Recognition of the RelE toxin by a nanobody

The target is the addiction module toxin RelE, from a bacterium of the candidate phyla. Its sequence, which may represent one domain of the protein, is: MTISYTKNFIKQSKKLDSKQRAKLISRIELYSDKPVSPLLRDHALKGKYKNYRSIDISGDMRALYLLSKNEAIFDIVGTHSQLYG

The binder is a nanobody of 119 residues, and its starting sequence is: QVQLVETGGGLVQPGGSLRLSCAASGFILGNYSMGWARQVPGKGLEWVSRISIIGFIDYQDSVKGRFTISRDNAKSTVYLQMNSLKPEDTAVYYCAKTVGPTVESVLLWGQGTQVTVSS

Computed backbone of the complex, before any changes:
Amino acid sequence: MTISYTKNFIKQSKKLDSKQRAKLISRIELYSDKPVSPLLRDHALKGKYKNYRSIDISGDMRALYLLSKNEAIFDIVGTHSQLYG
Amino acid sequence: QVQLVETGGGLVQPGGSLRLSCAASGFILGNYSMGWARQVPGKGLEWVSRISIIGFIDYQDSVKGRFTISRDNAKSTVYLQMNSLKPEDTAVYYCAKTVGPTVESVLLWGQGTQVTVSS
Repeated sequence: MTISYTKNFIKQSKKLDSKQRAKLISRIELYSDKPVSPLLRDHALKGKYKNYRSIDISGDMRALYLLSKNEAIFDIVGTHSQLYG
Repeated sequence: QVQLVETGGGLVQPGGSLRLSCAASGFILGNYSMGWARQVPGKGLEWVSRISIIGFIDYQDSVKGRFTISRDNAKSTVYLQMNSLKPEDTAVYYCAKTVGPTVESVLLWGQGTQVTVSS
């Protein structure tokens, strides 16, 4: 399965401070190696982000991605207020 | 078969340049963070540079401005361009597939390639 990143994801990642970005990188690395890890709390979303899946980064910060048969496309990263506010 | 194979090491004079290549096989290179570490004679293994799964790069302070890590996912290859080489850069250089910031987080090491900087 290929993991890829949209331009929006990269743009949002650059806005994170260095600690948040390091945690983001660590969690995507964990997703790549052990996607079933309970630390990720990987789950499908409903409502506003219908068709997205979510993994936990830190605190209330999440990374949202689209999953197909052969590809995971990371598209959005943000805190709960950034995602729903 | 999953492996990393380094090439491009050798003997070079101070101030010279070398380009190391790391050919990956058996996995999708772009799904992992990759890096270069080195074993300096008489010292432990130390990180030189890393390129994260999302493309962010860091360098050991002693090599910043002289070394450049890059990755070509289509060719499944990681590179380390080493310029302005110094005798203290003499080491065995290892390519690494990793899931974290420490050598303990490495999933796979290459066989190593010797770099010797000497007059």

The site on the target is mostly helical. It includes the hydrophobic Phe9, Leu24, Ile25 and Ile28, with Ser13, Lys14 and Arg21 forming one polar group and Glu29, Ser32 and Asp33 another. The terminal Met1 and a strand carrying Thr2, Ile3 and Tyr5 complete it. Numbering is sequential along each chain and follows no antibody scheme.

In the starting binder, Ile28 of CDR1 rests on target Met1. Binder Asn31 hydrogen-bonds to the backbone of target Met1 and Ile3, lies against Ile3, and bonds through its own backbone to target Ser32, while binder Ser33 hydrogen-bonds to target Glu29. In CDR2, Ser52 meets target Ile25, Ile53 meets target Ile28 and Glu29, Ile54 meets target Tyr5 and Ile25, and Phe56 lies against target Lys14 and Arg21. CDR3 places Val99 against target Glu29.

All structures and binding outcomes here are computer predictions, not measurements. Each mutant is made from the best design so far and compared with it.

Once N31W and S33N are made, the binder is predicted to grip the target more loosely than the starting design does. The mutant has no reliable modelled pose, so its contacts are unknown. Tryptophan lacks the amide that bonds to the target backbone, and asparagine changes the reach of the group facing target Glu29. Either could be responsible, and neither is kept.

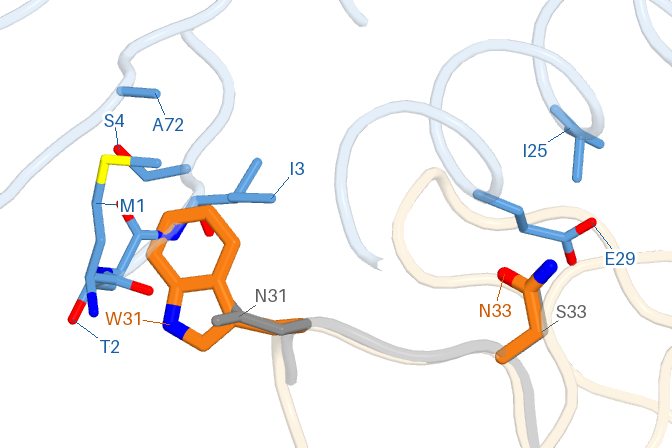
N31W and S33N laid onto the earlier pose near target Met1, Ile3 and Glu29, with old side chains gray, new ones orange and target residues blue. Here and below, any dashes link polar atoms that lie close in one sampled model; the text goes by what most predictions agree on, which may be fewer bonds.

The next mutant carries N31D alone, and it is computed to be a looser binder. It cannot be placed on the target with confidence. Aspartate is nearly the shape of asparagine, but it is charged and its side chain cannot donate a hydrogen bond. This suggests that the backbone of target Met1 and Ile3 needs a neutral donor, and binder Asn31 stays.

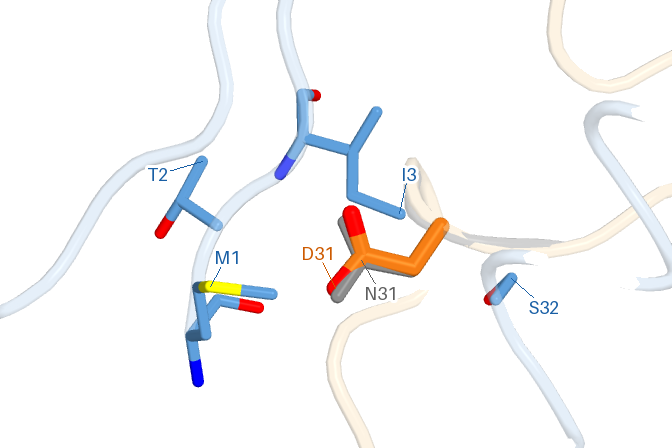
N31D laid onto the earlier pose, with target Met1, Thr2, Ile3 and Ser32.

For Y32R, the predicted verdict on binding is unfavorable. Binder Tyr32 only grazes target Ser32, and the mutant has no dependable pose, so the contacts do not explain the loss. An aromatic ring may support CDR1 in a way that a flexible, charged chain does not. The tyrosine is retained.

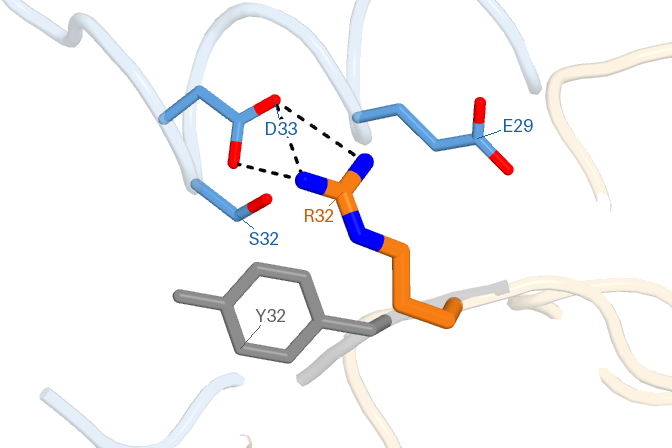
Y32R beside target Glu29, Ser32 and Asp33.

The computed call for N31S with S33R is a loss of binding. Serine at binder position 31 may be too short to reach the target backbone. Arginine at position 33 could in principle pair with target Glu29, but it needs far more room than the serine that already bonds there. No trustworthy pose is available to test either idea, and both substitutions are dropped.

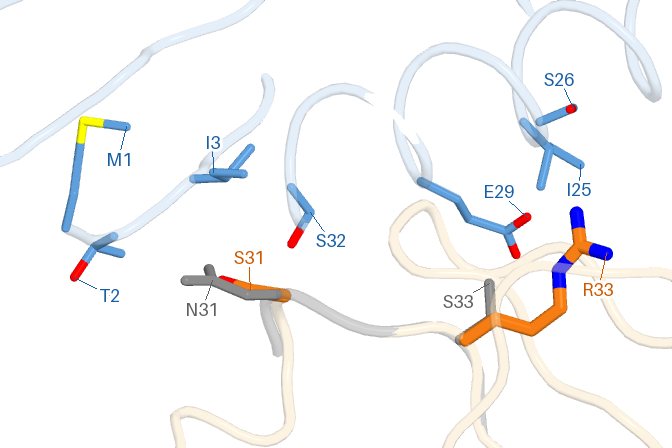
N31S and S33R laid onto the earlier pose, near target Met1, Ile3, Ile25 and Glu29.

In the calculation, N31S with V99K appears to compromise binding. The binder again gives up the Asn31 amide, and the compact valine against target Glu29 becomes a long, positive lysine. The binding geometry is left uncertain. Any attraction between lysine and glutamate seems insufficient to carry the pair, and the starting design stands.

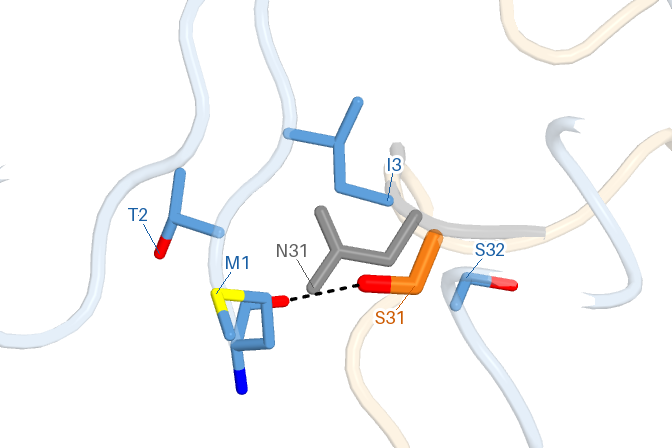
N31S with target Met1, Thr2, Ile3 and Ser32.

With F56V made, the binder is expected to hold the target more loosely. Binder Phe56 lies against target Lys14 and Arg21, whose long aliphatic stems and positive ends both suit an aromatic face. Valine is hydrophobic too, but probably too short to span them. The mutant yields no convincing pose and is set aside.

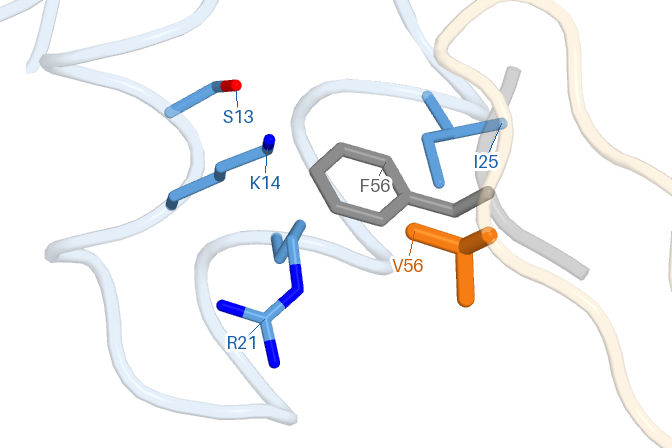
F56V with target Ser13, Lys14, Arg21 and Ile25.

The pair under evaluation is I53V and I54L, and the result is a far tighter predicted binder. Binder Val53 keeps the contact with target Ile28 and gives up the one with Glu29. Binder Leu54 retains target Tyr5 and Ile25 and also reaches Phe9, Leu24 and Ile28. Leucine has the same atoms as isoleucine but branches one carbon farther out, which plausibly lets it settle into this hydrophobic cluster. The contacts point toward position 54, although the two effects are not separated. Both substitutions are carried forward in the new best design so far.

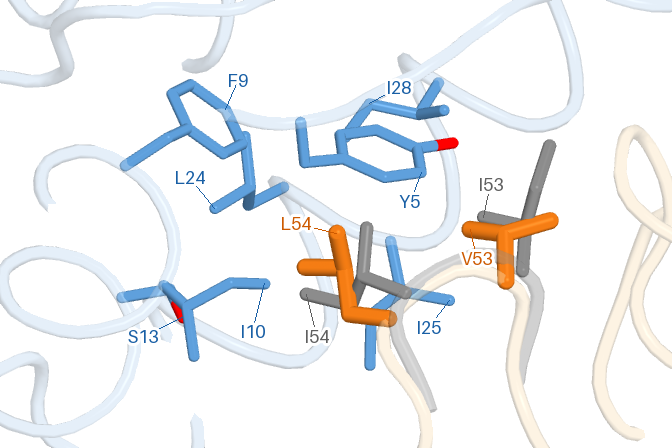
I53V and I54L among target Tyr5, Phe9, Leu24, Ile25 and Ile28.

Looking at N31H with F56W, the modelled verdict is strongly unfavorable. Histidine can donate a hydrogen bond, but its ring may not match the target backbone as the amide does. Tryptophan enlarges a ring that by now touches target Ser13 as well as Lys14 and Arg21. Without a reliable pose the blame cannot be assigned, and neither is adopted.

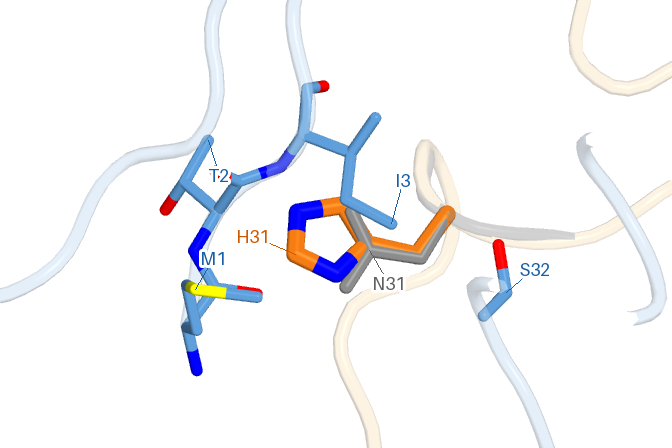
N31H laid onto the earlier pose, with target Met1, Thr2, Ile3 and Ser32.

The predicted binding call for L107G is essentially no change. Binder Leu107 only brushes target Asp33, and glycine makes no lasting contact. Elsewhere, binder Tyr32 gains contact with target Ser32 and a hydrogen bond to Asp33, and binder Val53 reaches target Tyr5. In exchange, binder Ser33 and Val99 lose their packing against target Glu29, and Val99 also leaves target Asp33. These shifts seem to cancel, and the leucine stays.

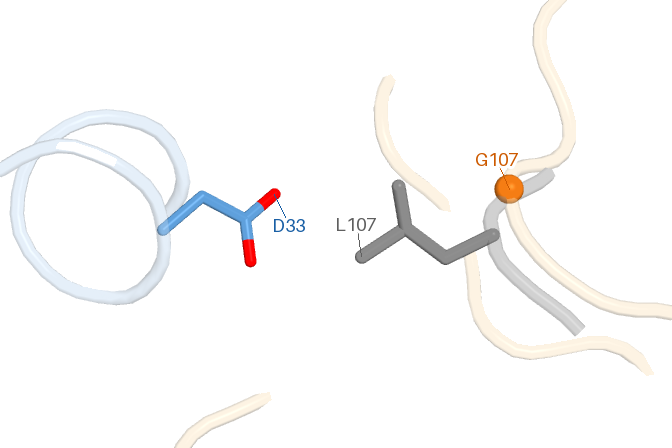
L107G beside target Asp33.

By prediction, N31V with T98K appears to compromise binding severely. The valine side chain cannot hydrogen-bond to the backbone of target Met1 and Ile3. Lysine replaces a threonine that has only a glancing contact with target Glu29. The lost amide is a plausible cause, but the mutant cannot be positioned reliably and the lysine may contribute. Both are discarded.

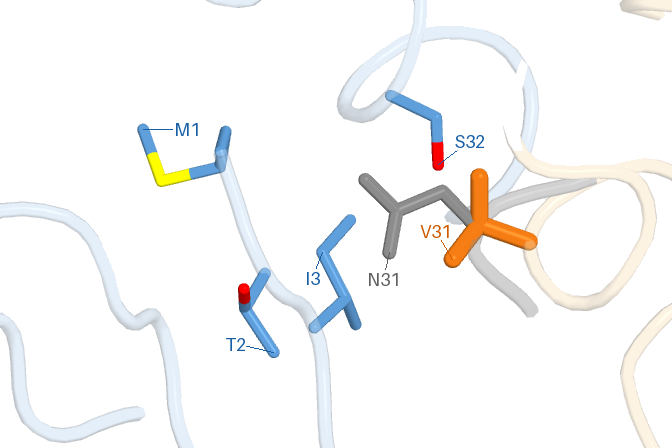
N31V with target Met1, Thr2, Ile3 and Ser32.

Once G30S and Y32W are made, the binder is predicted to grip more tightly than the best design so far. Binder Ser30 lightly touches target Thr2 and Ile3, where glycine has no steady contact. Binder Trp32 lies against target Ser32 and Asp33, where tyrosine only skims the serine. The broader ring probably covers this polar edge better, though Ser30 may share the credit. This mutant becomes the best design so far.

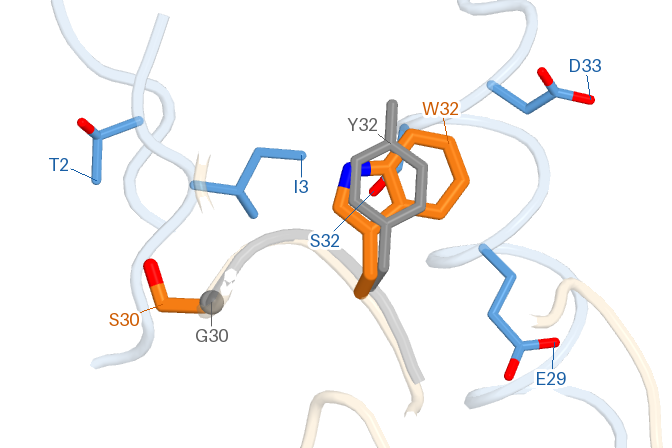
G30S and Y32W with target Thr2, Ile3, Glu29, Ser32 and Asp33.

The next mutant combines W32R and V99Y, and it is a far looser binder in the model. Both original residues lie against target Asp33, with binder Trp32 also on target Ser32 and binder Val99 on target Glu29. No credible pose emerges. As with the earlier arginine at position 32, nearby acidic residues do not seem to make a positive charge a substitute for a ring, and the bulky tyrosine may add to the cost. Neither is kept.

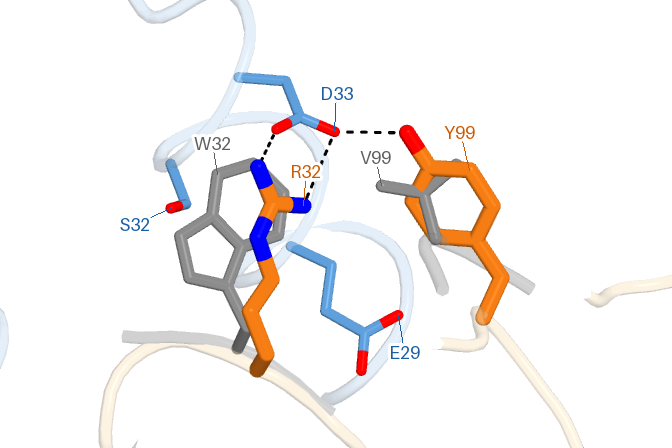
W32R and V99Y with target Glu29, Ser32 and Asp33.

For V53W, the computed verdict is strongly unfavorable. Binder Val53 sits against Ile28 on the target helix. Both isoleucine and valine fit at this position, so the likely difficulty is that an indole is too large for the space, although the mutant's placement is too uncertain to show a clash. Valine remains.

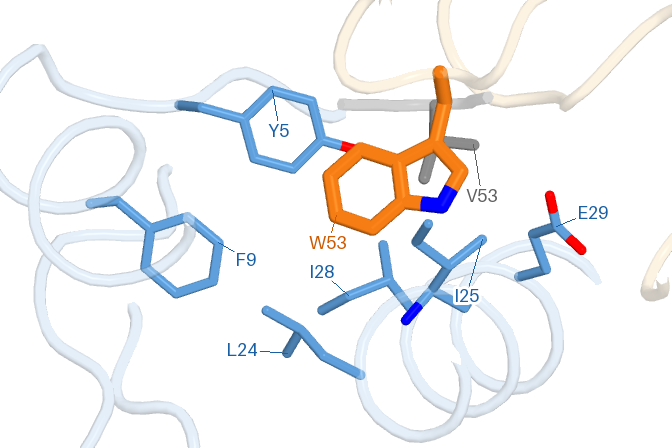
V53W among target Tyr5, Phe9, Leu24, Ile25, Ile28 and Glu29.

The call for I28F with S33M is a large predicted loss of binding. Phenylalanine enlarges the binder residue that rests on target Met1. Methionine removes the hydroxyl that bonds to target Glu29 and puts a long nonpolar chain in its place. That could leave the carboxylate short of a partner, but the pose is unresolved and the substitutions are not tested apart. Both are dropped.

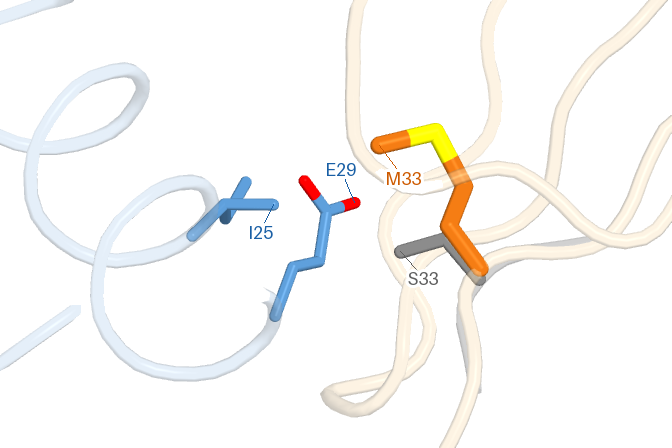
S33M laid onto the earlier pose, with target Ile25 and Glu29.

In the calculation, L54I with T98V appears to weaken binding greatly. In the best design so far, binder Leu54 touches target Tyr5, Phe9, Ile10, Leu24, Ile25 and Ile28, whereas isoleucine falls back to Tyr5 and Ile25. Binder Val98 grazes target Glu29 just as threonine does. The retreat mirrors the earlier gain and strengthens the inference that side-chain shape matters at position 54, though a cost from T98V is not excluded. Leu54 and Thr98 stay.

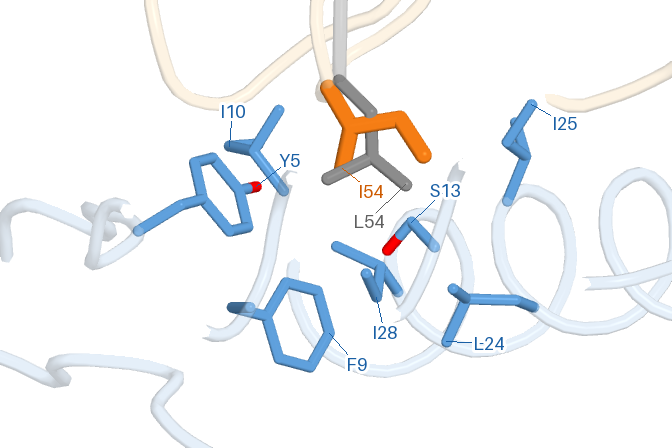
L54I among target Tyr5, Phe9, Ile10, Leu24, Ile25 and Ile28.

With T98R and G100N made, the binder is expected to grip more loosely. Binder Arg98 remains only marginally in touch with target Glu29. Binder Asn100 contacts target Ala22 and bonds to its backbone, but the backbone hydrogen bond from Gly100 to target Glu29 is lost. Binder Trp32 shifts from target Ser32 to Glu29, and binder Ser33 gains a backbone bond to that glutamate. Meanwhile binder Asn31 trades its bond to target Ser32 for simple contact, and binder Leu54 leaves target Ile25. The new contacts apparently do not repay the old, and the mutant is set aside.

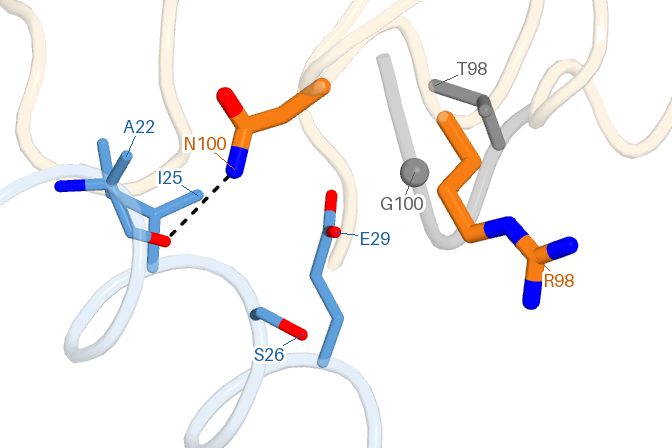
T98R and G100N with target Ala22, Ile25, Ser26 and Glu29.

The pair under evaluation is T98N and V99F, and it gives a far looser predicted binder. Position 98 again only brushes target Glu29. Binder Phe99, despite its size, makes no steady contact, whereas valine lies against target Glu29 and Asp33. Binder Ser33 gains a backbone bond to target Glu29, while binder Asn31 loses its own to target Ser32. The ring probably cannot occupy the valine's niche, and neither substitution is retained.

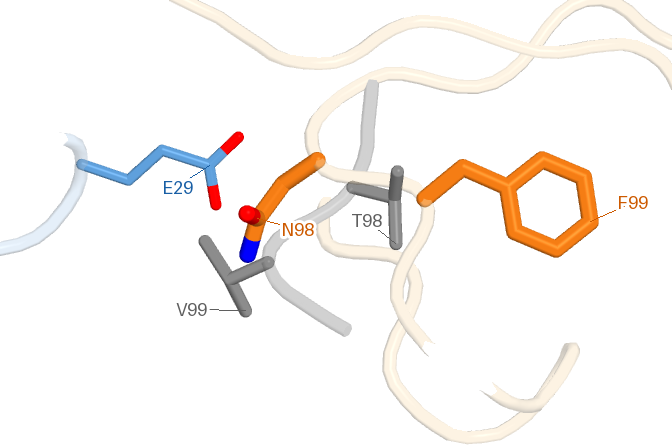
T98N and V99F near target Glu29, with the old binder laid onto the new pose.

Looking at N31I with V99K, the predicted verdict is strongly unfavorable. Isoleucine offers the target backbone no side-chain hydrogen bond, and lysine again replaces the compact valine beside target Glu29 and Asp33. The complex cannot be modelled with confidence, so either or both may be at fault. The best design so far is unchanged.

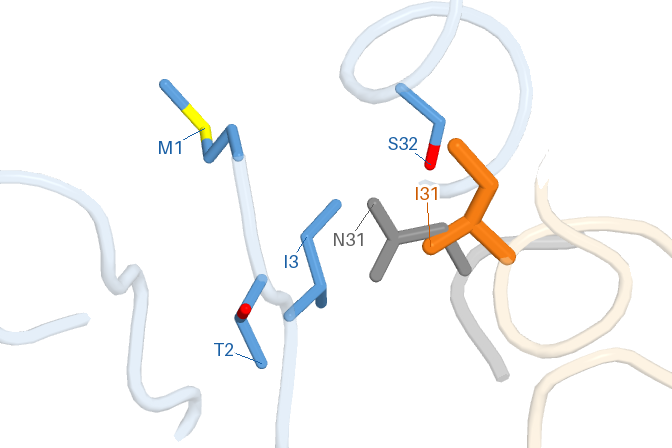
N31I with target Met1, Thr2, Ile3 and Ser32.

The computed call for S52A is a large gain in binding. Binder Ala52 lies against target Ile25 as serine does, but without a hydroxyl, which is costly to bury against a hydrocarbon surface. Its neighbors adjust: binder Val53 gains target Ile25 and Glu29, and binder Phe56 gains Ile25, while binder Leu54 lets go of it. The gain belongs to this single substitution, probably because CDR2 can close around target Ile25 with a more uniformly nonpolar surface. It is kept.

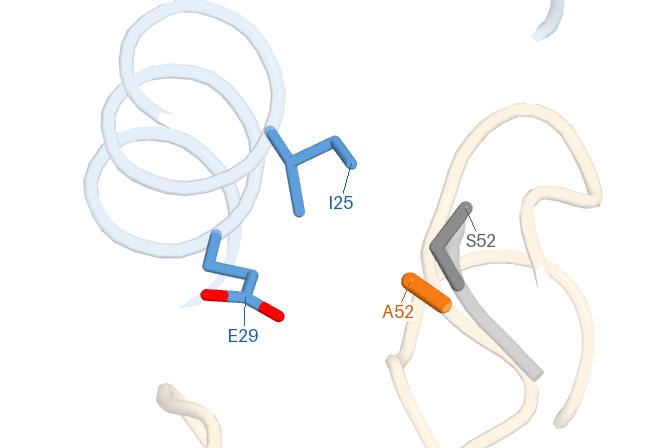
S52A with target Ile25 and Glu29.

The best design overall carries G30S, Y32W, S52A, I53V and I54L. It is predicted to bind far better than the starting design, and its interface is modelled with confidence. Its sequence is: QVQLVETGGGLVQPGGSLRLSCAASGFILSNWSMGWARQVPGKGLEWVSRIAVLGFIDYQDSVKGRFTISRDNAKSTVYLQMNSLKPEDTAVYYCAKTVGPTVESVLLWGQGTQVTVSS

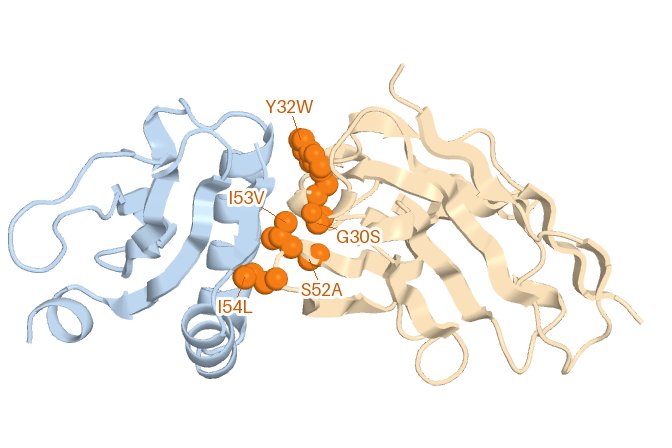
The whole final complex, with the target pale blue, the binder pale orange and the side chains that differ from the start as orange spheres.

The predictions favor a binder that meets the target's hydrophobic patch with closely fitted nonpolar side chains in CDR2. These are alanine at position 52 against target Ile25, a compact valine at 53 against Ile25, Ile28 and Glu29, and leucine at 54 reaching Tyr5, Phe9 and Leu24. Phenylalanine at binder position 56 extends the contact over target Ser13, Lys14, Arg21 and Ile25.

Around this core, they favor a neutral amide at binder position 31 for the backbone of target Met1 and Ile3, and a broad aromatic ring at position 32 for target Ser32 and Asp33. Target Glu29 is held by a hydrogen bond from binder Ser33, a salt bridge from Arg50, contact with Val99 and a backbone bond from Gly100, while the side chain at 107 seems dispensable.

The predictions disfavor aspartate at binder position 31, arginine at 32, a hydroxyl at 52, a bulky ring at 53 and a short side chain at 56. On the less direct evidence of paired substitutions, they also argue against other replacements of Asn31, isoleucine at 54, and larger residues at 33 or 99, even positive ones that seem to complement the target's acidic edge.